# Mutating a nanobody against a Sigma-70 family sigma factor

The surface this nanobody covered was a mostly helical stretch near the N-terminus of a Sigma-70 family RNA polymerase sigma factor from Cytophagales. It offered a mix of charged, polar and hydrophobic side chains.

Target sequence: MPKQTPDIHEDESLIRAYQNSGDMQVVGVLFKKYMHLVYGVCLKYFKNKEESQDAVMQIFEKLTDKLQTQEVDNFKSWLYVLSKNHCLMQLRSVKYKNQQVTKDIDSTHVESDLLMHHNDEPLLEEDLQELEKCIEELQNEQKRCIELFYLENRSYKEVEEATNYDLKKVKSYIQNGKRNLKICMEKNSER

Starting nanobody: EVQLQESGGGLVQAGGSLRLSCAASGSVDSISSFGWYRQAPGKQREVVAVIVTEDNAYYVDSVKGRFTISRDNAKNTVYLQMNSLKPEDTAVYYCNVLIRRGTRINEWGKGTLVTVSS

Co-folded model of the target and the binder:
């Protein structure tokens, strides 16, 4: 409990600053701290890099709306639940649409990306590209463990089995990998 | 019950400096963070800086490198050192505290006017 207190206070302060000002930079900083968590949750459910990146952007939109009015005791946990629920609802929606796809294709010309000039998300897209670069810059062992743990949603023991690293090293690689990702993301945002 | 008193505002020419202070009194052991906000006439209030610990602060991009927030825990006081001031910094500056006492409560100071002339 003591080790989590400083992060909780920082998160609470940023949430309050957002609520007090509506400043999108503030909530962006808060989201960037946990963007790897959101991406990992999305990868768990969609198992697809592009869909997960899109979902991260959609979750950020929901977060900015919900945080304006909600009291949040533990932002990390709250964001995890928000992300999980978004992914589950998206999977329900995709399943429903796939059952309906053959019924609605014929009469509507769907102009895909050319009709969608919504650049509300370019800031997050740059952050996602930055996250991808930071993952690639990890040491091989850290990268491998991070990918297995978040991308393939494997437990520590399953990562141990897949890599043949002992459990202590697996935990260390994941913890150090997460720390290095946070440092990398923070360093790039200050430039 | 925390009460906030800002000081240090005034008139300064562009390029000049001011240091704002905000002293907190009352139930000060429940304060988790301090913040500085500003509001120009006819505009929405905006965040300037927030500080959690002496080594953990956030700044809005428009003031990074020019403004420094700091806190003195012994005096329960937050400071905002404002350097290289611009006319765009003209606003009423408000001190804010986040209090953690069962619920999360904002407490606000009355504000101090900063005017930066060209």
């Amino acid at each position: 409990m003591p080790k989590q207190t400083p992060d909780i206070h920082e998160d609470e302060s940023l949430i309050r600053a957002y609520q007090n000002s509506g400043d999108m930079q503030v909530v962006g900083v808060l989201f960037k701290k946990y963007m790897h968590l959101v991406y990992g949750v999305c990868l768990k459910y969609f198992k697809n890099k592009e869909e997960s990146q899109d979902a991260v952007m959609q979750i950020f939109e929901k977060l900015t709306d919900k945080l304006q009015t909600q009291e949040v005791d533990n932002f990390k946990s709250w964001l995890y639940v928000l992300s999980k629920n978004h992914c589950l609802m998206q999977l329900r929606s995709v399943k429903y649409k796939n059952q309906q796809v053959t019924k609605d294709i014929d009469s509507t010309h769907v102009e895909s990306d050319l009709l969608m000039h919504h650049n509300d998300e370019p800031l997050l897209e740059e952050d996602l590209q930055e996250l991808e670069k930071c993952i690639e810059e990890l040491q091989n062992e850290q990268k491998r463990c991070i990918e297995l743990f978040y991308l393939e949603n494997r437990s520590y023991k399953e990562v141990e089995e897949a890599t043949n690293y002992d459990l202590k090293k697996v935990k260390s690689y994941i913890q150090n990998g997460k720390r290095n990702l946070k440092i990398c993301m923070e360093k790039n945002s200050e430039r | 019950e925390v009460q906030l008193q800002e000081s240090g505002g005034g008139l300064v020419q562009a390029g000049g400096s001011l240091r704002l202070s905000c002293a907190a009194s009352g139930s000060v052991d429940s304060i988790s963070s301090f913040g500085w906000y500003r509001q120009a006439p006819g505009k929405q209030r905006e965040v300037v800086a927030v500080i959690v610990t002496e080594d953990n602060a956030y700044y809005v991009d428009s003031v990074k490198g020019r403004f420094t927030i700091s806190r003195d825990n012994a005096k329960n006081t937050v400071y905002l050192q404002m350097n290289s001031l611009k006319p765009e910094d003209t606003a009423v500056y408000y001190c804010n505290v986040l209090i953690r006492r069962g619920t999360r409560i904002n407490e606000w100071g009355k504000g101090t006017l900063v005017t930066v002339s060209s």

All structures were models, and every gain, loss or tie in binding was computed rather than measured. Numbering runs sequentially along each chain, not by an antibody scheme. Each mutant was built from and compared with the working design, meaning the best one so far.

## V to E at position 50

The binder's V50, in CDR2, only grazed the target's S13 and A17. With glutamate there, predicted affinity was lower than that of the starting design.

The mutant had no reliable docked structure. A plausible reason is that a charge tucked against serine and alanine would lose water without gaining an opposite charge. V50 stayed.

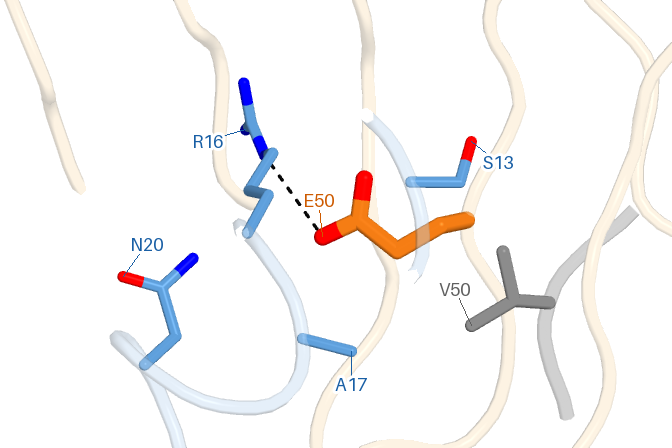
V to E at position 50 near target S13, R16, A17 and N20, with the old side chain gray, the new one orange and target residues blue. Only one of the repeated predictions is pictured each time, with dashes for its possible hydrogen bonds; some don't hold up in repeat predictions, and the text doesn't count them.

## R to H at position 100, I to E at position 105

In CDR3, R100 formed a salt bridge with target E12, while I105 had no stable contact. The pair came out as a predicted step back from the working design.

No convincing complex emerged. Histidine is shorter than arginine and mostly neutral, so it probably could not keep the bridge, though the added glutamate may also have hurt. Both mutations were dropped.

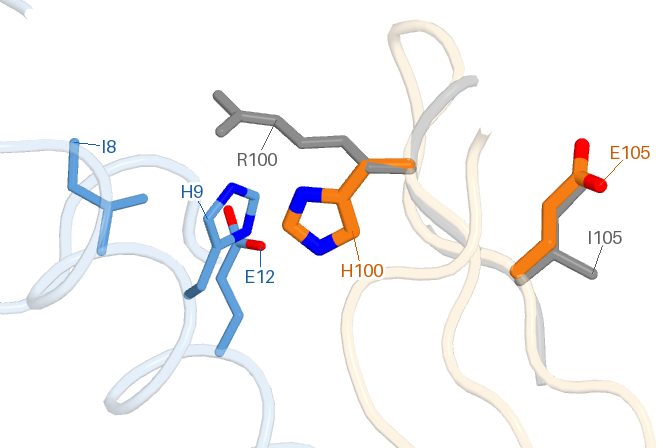
R to H at position 100 and I to E at position 105, overlaid on the earlier pose, with target I8, H9 and E12.

## Y to F at position 58, R to L at position 104

The binder's Y58, in CDR2, rested against target L14, V26 and V29. Its R104, in CDR3, lay along target E12 and made salt bridges to E12 and D73. In this mutant, modelled recognition of the target improved.

F58 kept the same hydrophobic neighbours, and L104 still leaned on E12. The salt bridges from position 104 were gone, as was a hydrogen bond from binder N56 to target E10. Phenylalanine may have suited the greasy patch better, and exposed salt bridges often contribute little, but neither mutation could be credited alone. Both entered the working design.

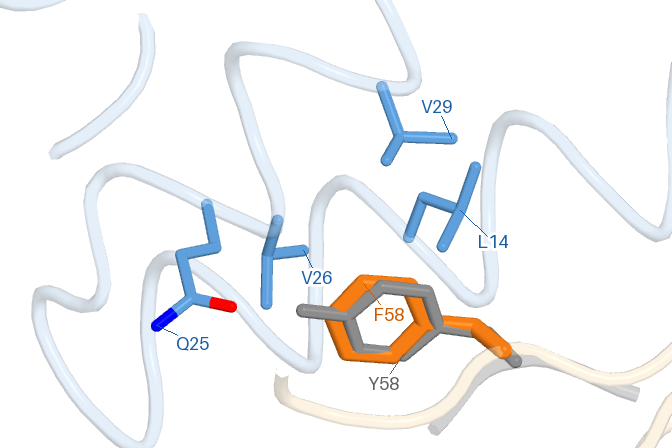
Y to F at position 58 with target L14, Q25, V26 and V29.

## N to R at position 56

By now N56, in CDR2, simply packed against target E10. Arginine here raised predicted binding.

R56 formed a salt bridge with E10. Giving that acidic side chain a long, positive partner was the likely source of the gain, and the mutation was kept.

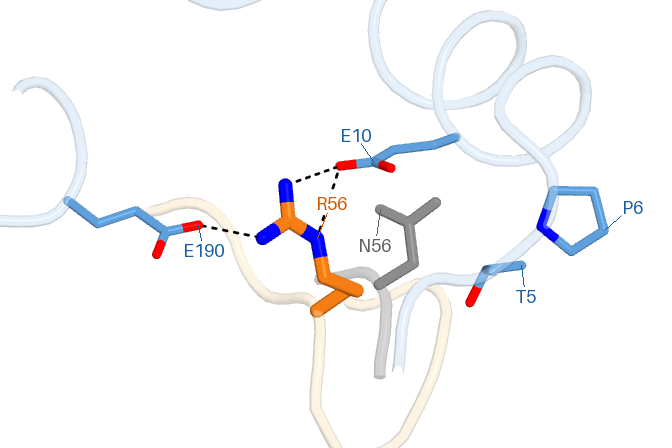
N to R at position 56 with target T5, P6, E10 and E190.

## V to T at position 52, L to D at position 104

V52, in CDR2, sat against target H9 and E10. L104 touched target E12 and had picked up a backbone hydrogen bond with R16. This mutant's computed affinity was far below that of the working design.

Its placement on the target was uncertain. Both mutations made a nonpolar contact more polar, and aspartate would also have brought negative charge close to E12. Either could have been responsible, and neither was kept.

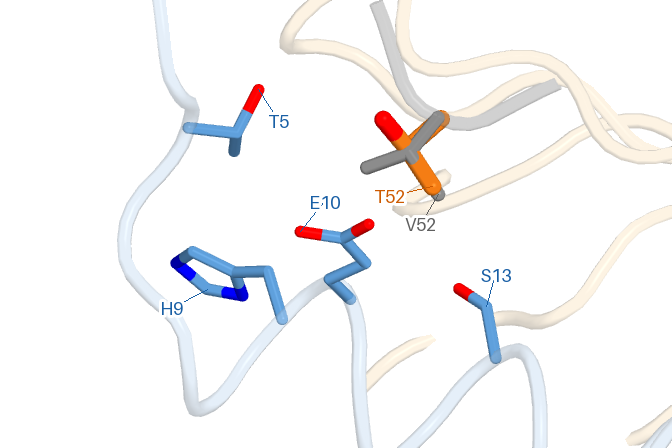
V to T at position 52, overlaid on the earlier pose, with target T5, H9, E10 and S13.

## N to H at position 96, L to P at position 98

In CDR3, N96 brushed target N20, and L98 packed against target S13 and R16. The prediction for this pair was a large regression.

No trustworthy pose was found. Proline lacks a backbone NH and could have distorted the strand leading into CDR3, while histidine may have crowded its neighbours. The working design stayed as it was.

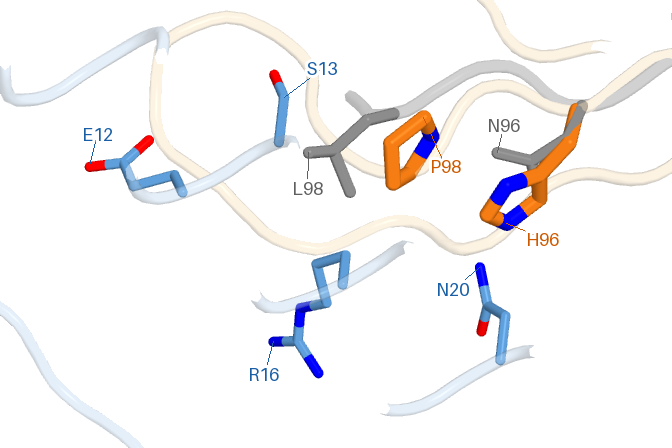
L to P at position 98 and N to H at position 96, overlaid on the earlier pose, with target E12, S13, R16 and N20.

## T to S at position 53, I to T at position 105

Neither T53 in CDR2 nor I105 in CDR3 held a steady contact with the target. With both replaced, predicted recognition was about equal to that of the working design.

The new residues also stayed off the target, which probably explained the tie. They were not carried forward.

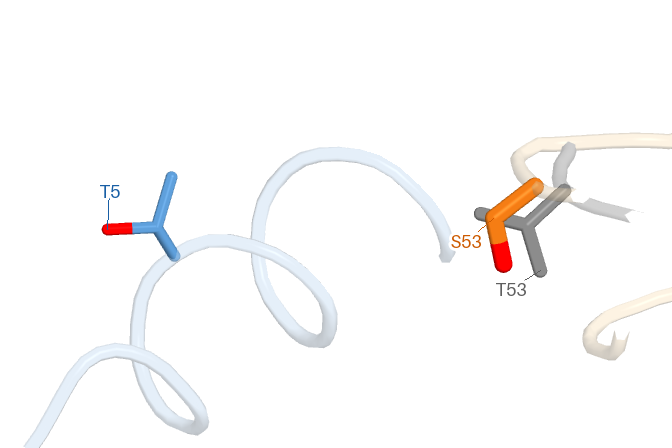
T to S at position 53 with target T5.

## T to E at position 53, R to K at position 100

The binder's T53 had no regular partner, whereas R100 was paired with target E12. Together these mutations lowered modelled binding.

K100 kept the salt bridge, and E53 just reached target H9. Elsewhere, binder L98 lost its packing against S13, and L104 its packing against E12. Lysine may have supported CDR3 less well than arginine, or the extra acid may have been unwelcome near an acidic helix. Both were discarded.

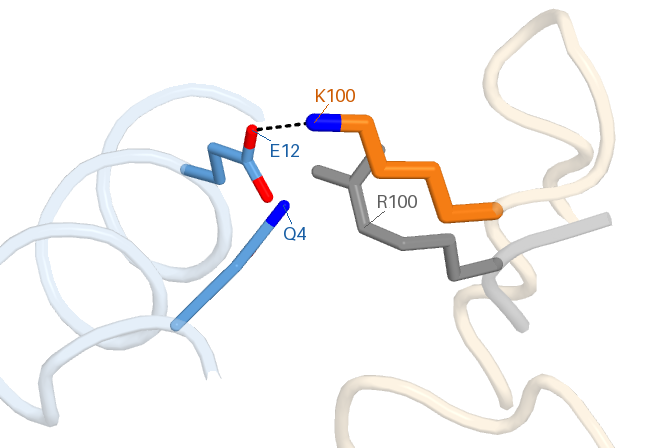
R to K at position 100 with target Q4 and E12.

## D to Y at position 55, L to W at position 104

D55, in CDR2, made no lasting contact. L104 lay against target E12, with its backbone hydrogen bond to R16. The mutant's expected affinity was much lower than the working design's.

There was no dependable pose to inspect. Tryptophan may have been too bulky between E12 and R16, but tyrosine could also have disturbed the CDR2 turn. Neither was adopted.

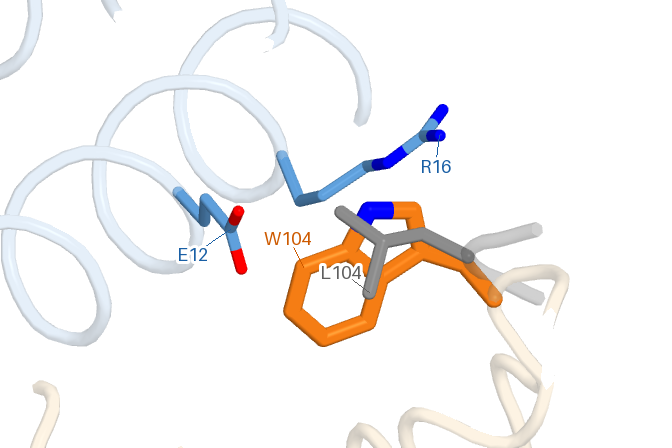
L to W at position 104 with target E12 and R16.

## D to N at position 55, L to F at position 104

Again the starting point was D55 away from the target and L104 against target E12 and R16. This combination was also a predicted regression, though a less severe one.

N55 stayed clear of the target and F104 reproduced leucine's contacts, so the contacts did not explain the loss. Both aromatic mutants at 104 had also lost D55, leaving the cause open. D55 and L104 remained.

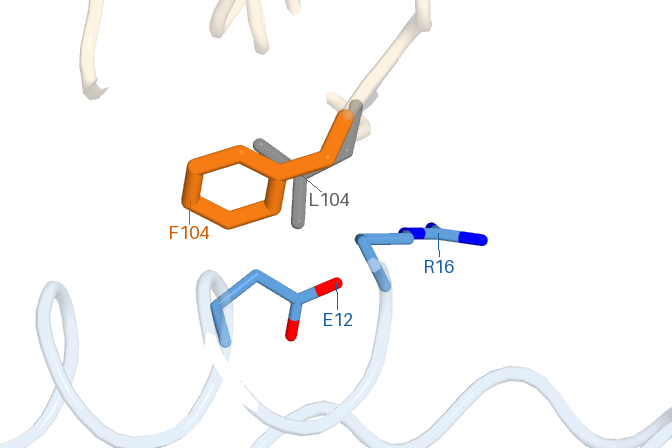
L to F at position 104 with target E12 and R16.

## S to H at position 32

S32, in CDR1, made only glancing contact with target H9 and S13. In the histidine mutant, computed recognition was far poorer than in the working design.

With no credible complex, there were no contacts to explain why. The mutant was set aside.

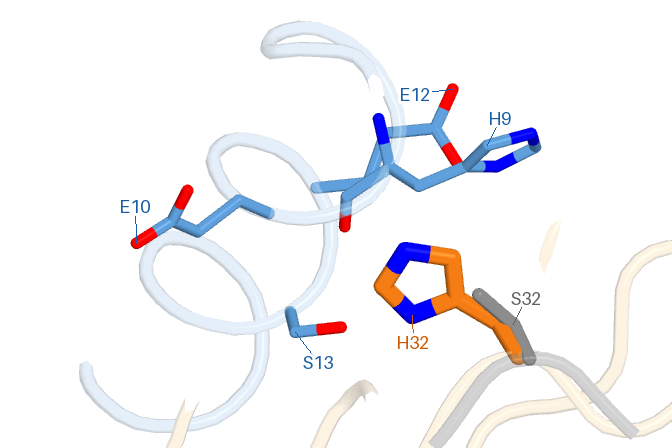
S to H at position 32, overlaid on the earlier pose, with target H9, E10, E12 and S13.

## S to H at position 32, I to T at position 105

The binder's S32 still skimmed target H9 and S13, and I105 still lacked a steady partner. Made together, these mutations raised predicted binding.

H32 hydrogen-bonded to target H9, E12 and S13, added a backbone hydrogen bond with H9, and packed against H9 and S13. Binder F58 gained contact with Q25, and L104 now packed against R16. T105 itself stayed off the target.

Histidine can both donate and accept hydrogen bonds, which seemed to suit this polar spot. Yet it had done badly alone, and T105 had changed little when paired with S53. Threonine may have helped indirectly through the shape of CDR3, but the contacts did not show how. The two were carried forward together.

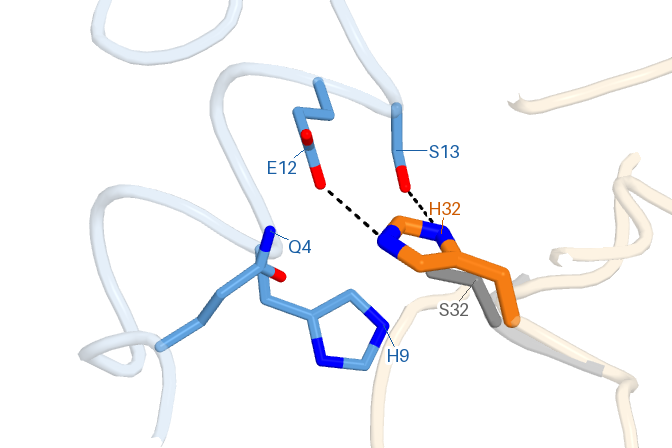
S to H at position 32 with target Q4, H9, E12 and S13.

## R to H at position 100

The binder's R100 still held its salt bridge to target E12. With histidine as the only mutation, modelled affinity fell far below that of the working design.

No reliable pose remained. This isolated a mutation previously seen alongside E105, and suggested that E12 needed a long, positive partner here. That fitted lysine, which had kept both the bridge and a pose. R100 stayed.

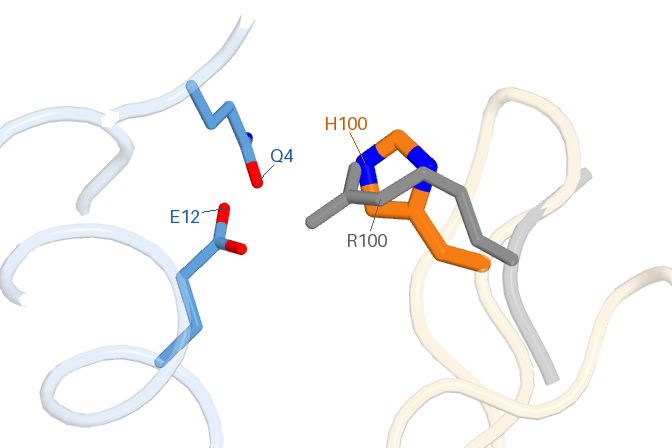
R to H at position 100, overlaid on the earlier pose, with target Q4 and E12.

## V to S at position 52, L to F at position 98

V52 packed against target H9 and E10, and L98 against target R16. The computed verdict was a steep decline from the working design.

The mutant could not be placed with confidence. Serine offered less nonpolar surface, and phenylalanine may have been an awkward fit beside R16. Their effects could not be separated, and both were dropped.

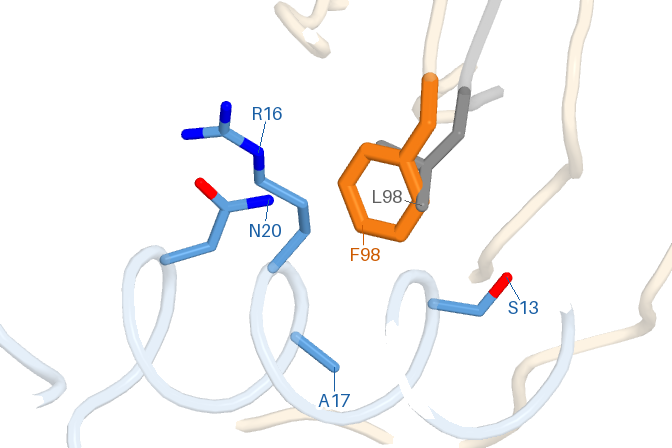
L to F at position 98 with target S13, R16, A17 and N20.

## V to W at position 52, R to K at position 56

V52 again rested on target H9 and E10. R56 bridged to target E10 but also sat near the like charge of target K33. In this mutant, predicted recognition was better than in the working design.

W52 packed against E10, S13 and L14, and binder H32 gained packing against E12. K56 had no steady contact, so both the salt bridge and the close approach to K33 disappeared. The broad ring probably covered the helix better, consistent with the poor showing of the mutants carrying small polar residues at 52. Relief of repulsion may also have helped. Both mutations were kept.

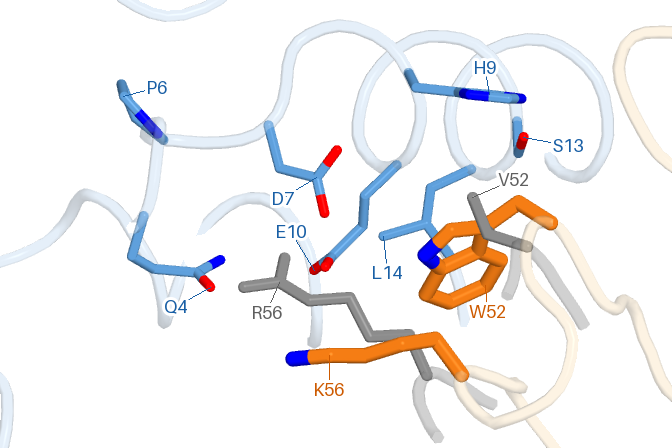
V to W at position 52 and R to K at position 56 with target H9, E10, S13 and L14.

## What this target wants from a binder

That last mutant was the best overall, with a confidently modelled interface and far better predicted binding than the start. It differed from the start by H32, W52, K56, F58, L104 and T105.

Final nanobody: EVQLQESGGGLVQAGGSLRLSCAASGSVDSIHSFGWYRQAPGKQREVVAVIWTEDKAFYVDSVKGRFTISRDNAKNTVYLQMNSLKPEDTAVYYCNVLIRRGTLTNEWGKGTLVTVSS

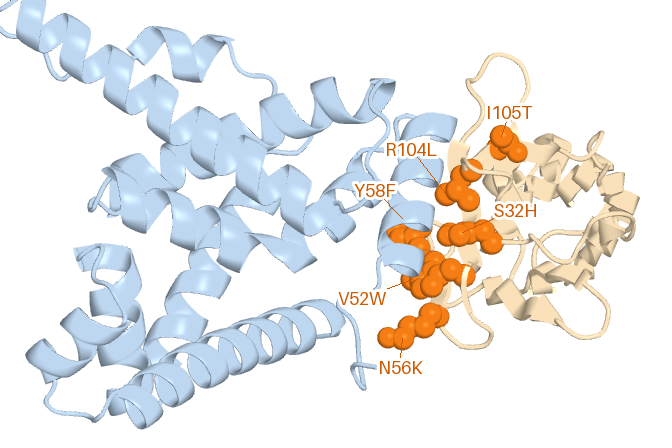
The whole final complex, with the target pale blue, the binder pale orange and side chains that differ from the start as orange spheres.

The predictions favored aromatic cover for the target's nonpolar surface, with binder W52 over E10, S13 and L14, and F58 over L14, Q25, V26 and V29. They favored arginine at 100 facing target E12, and leucines at 98 and 104 against R16. Histidine at 32 suited target H9, E12 and S13, but paid off only alongside T105. Arginine at 56 helped through E10, although that bridge was dispensable in the mutant with W52.

Several binder residues were never varied, so their preferences remained untested. S33 hydrogen-bonded to target S13, while Y37, N106 and W108 gathered around N20. V47 touched S21 and D23, and D61 met Q25.

The clearest things to avoid, going by the predictions, were glutamate at 50, histidine at 100, and histidine at 32 without T105. Small polar residues at 52, proline or phenylalanine at 98, and aspartate or aromatics at 104 also looked unfavorable, though each was seen only alongside another mutation.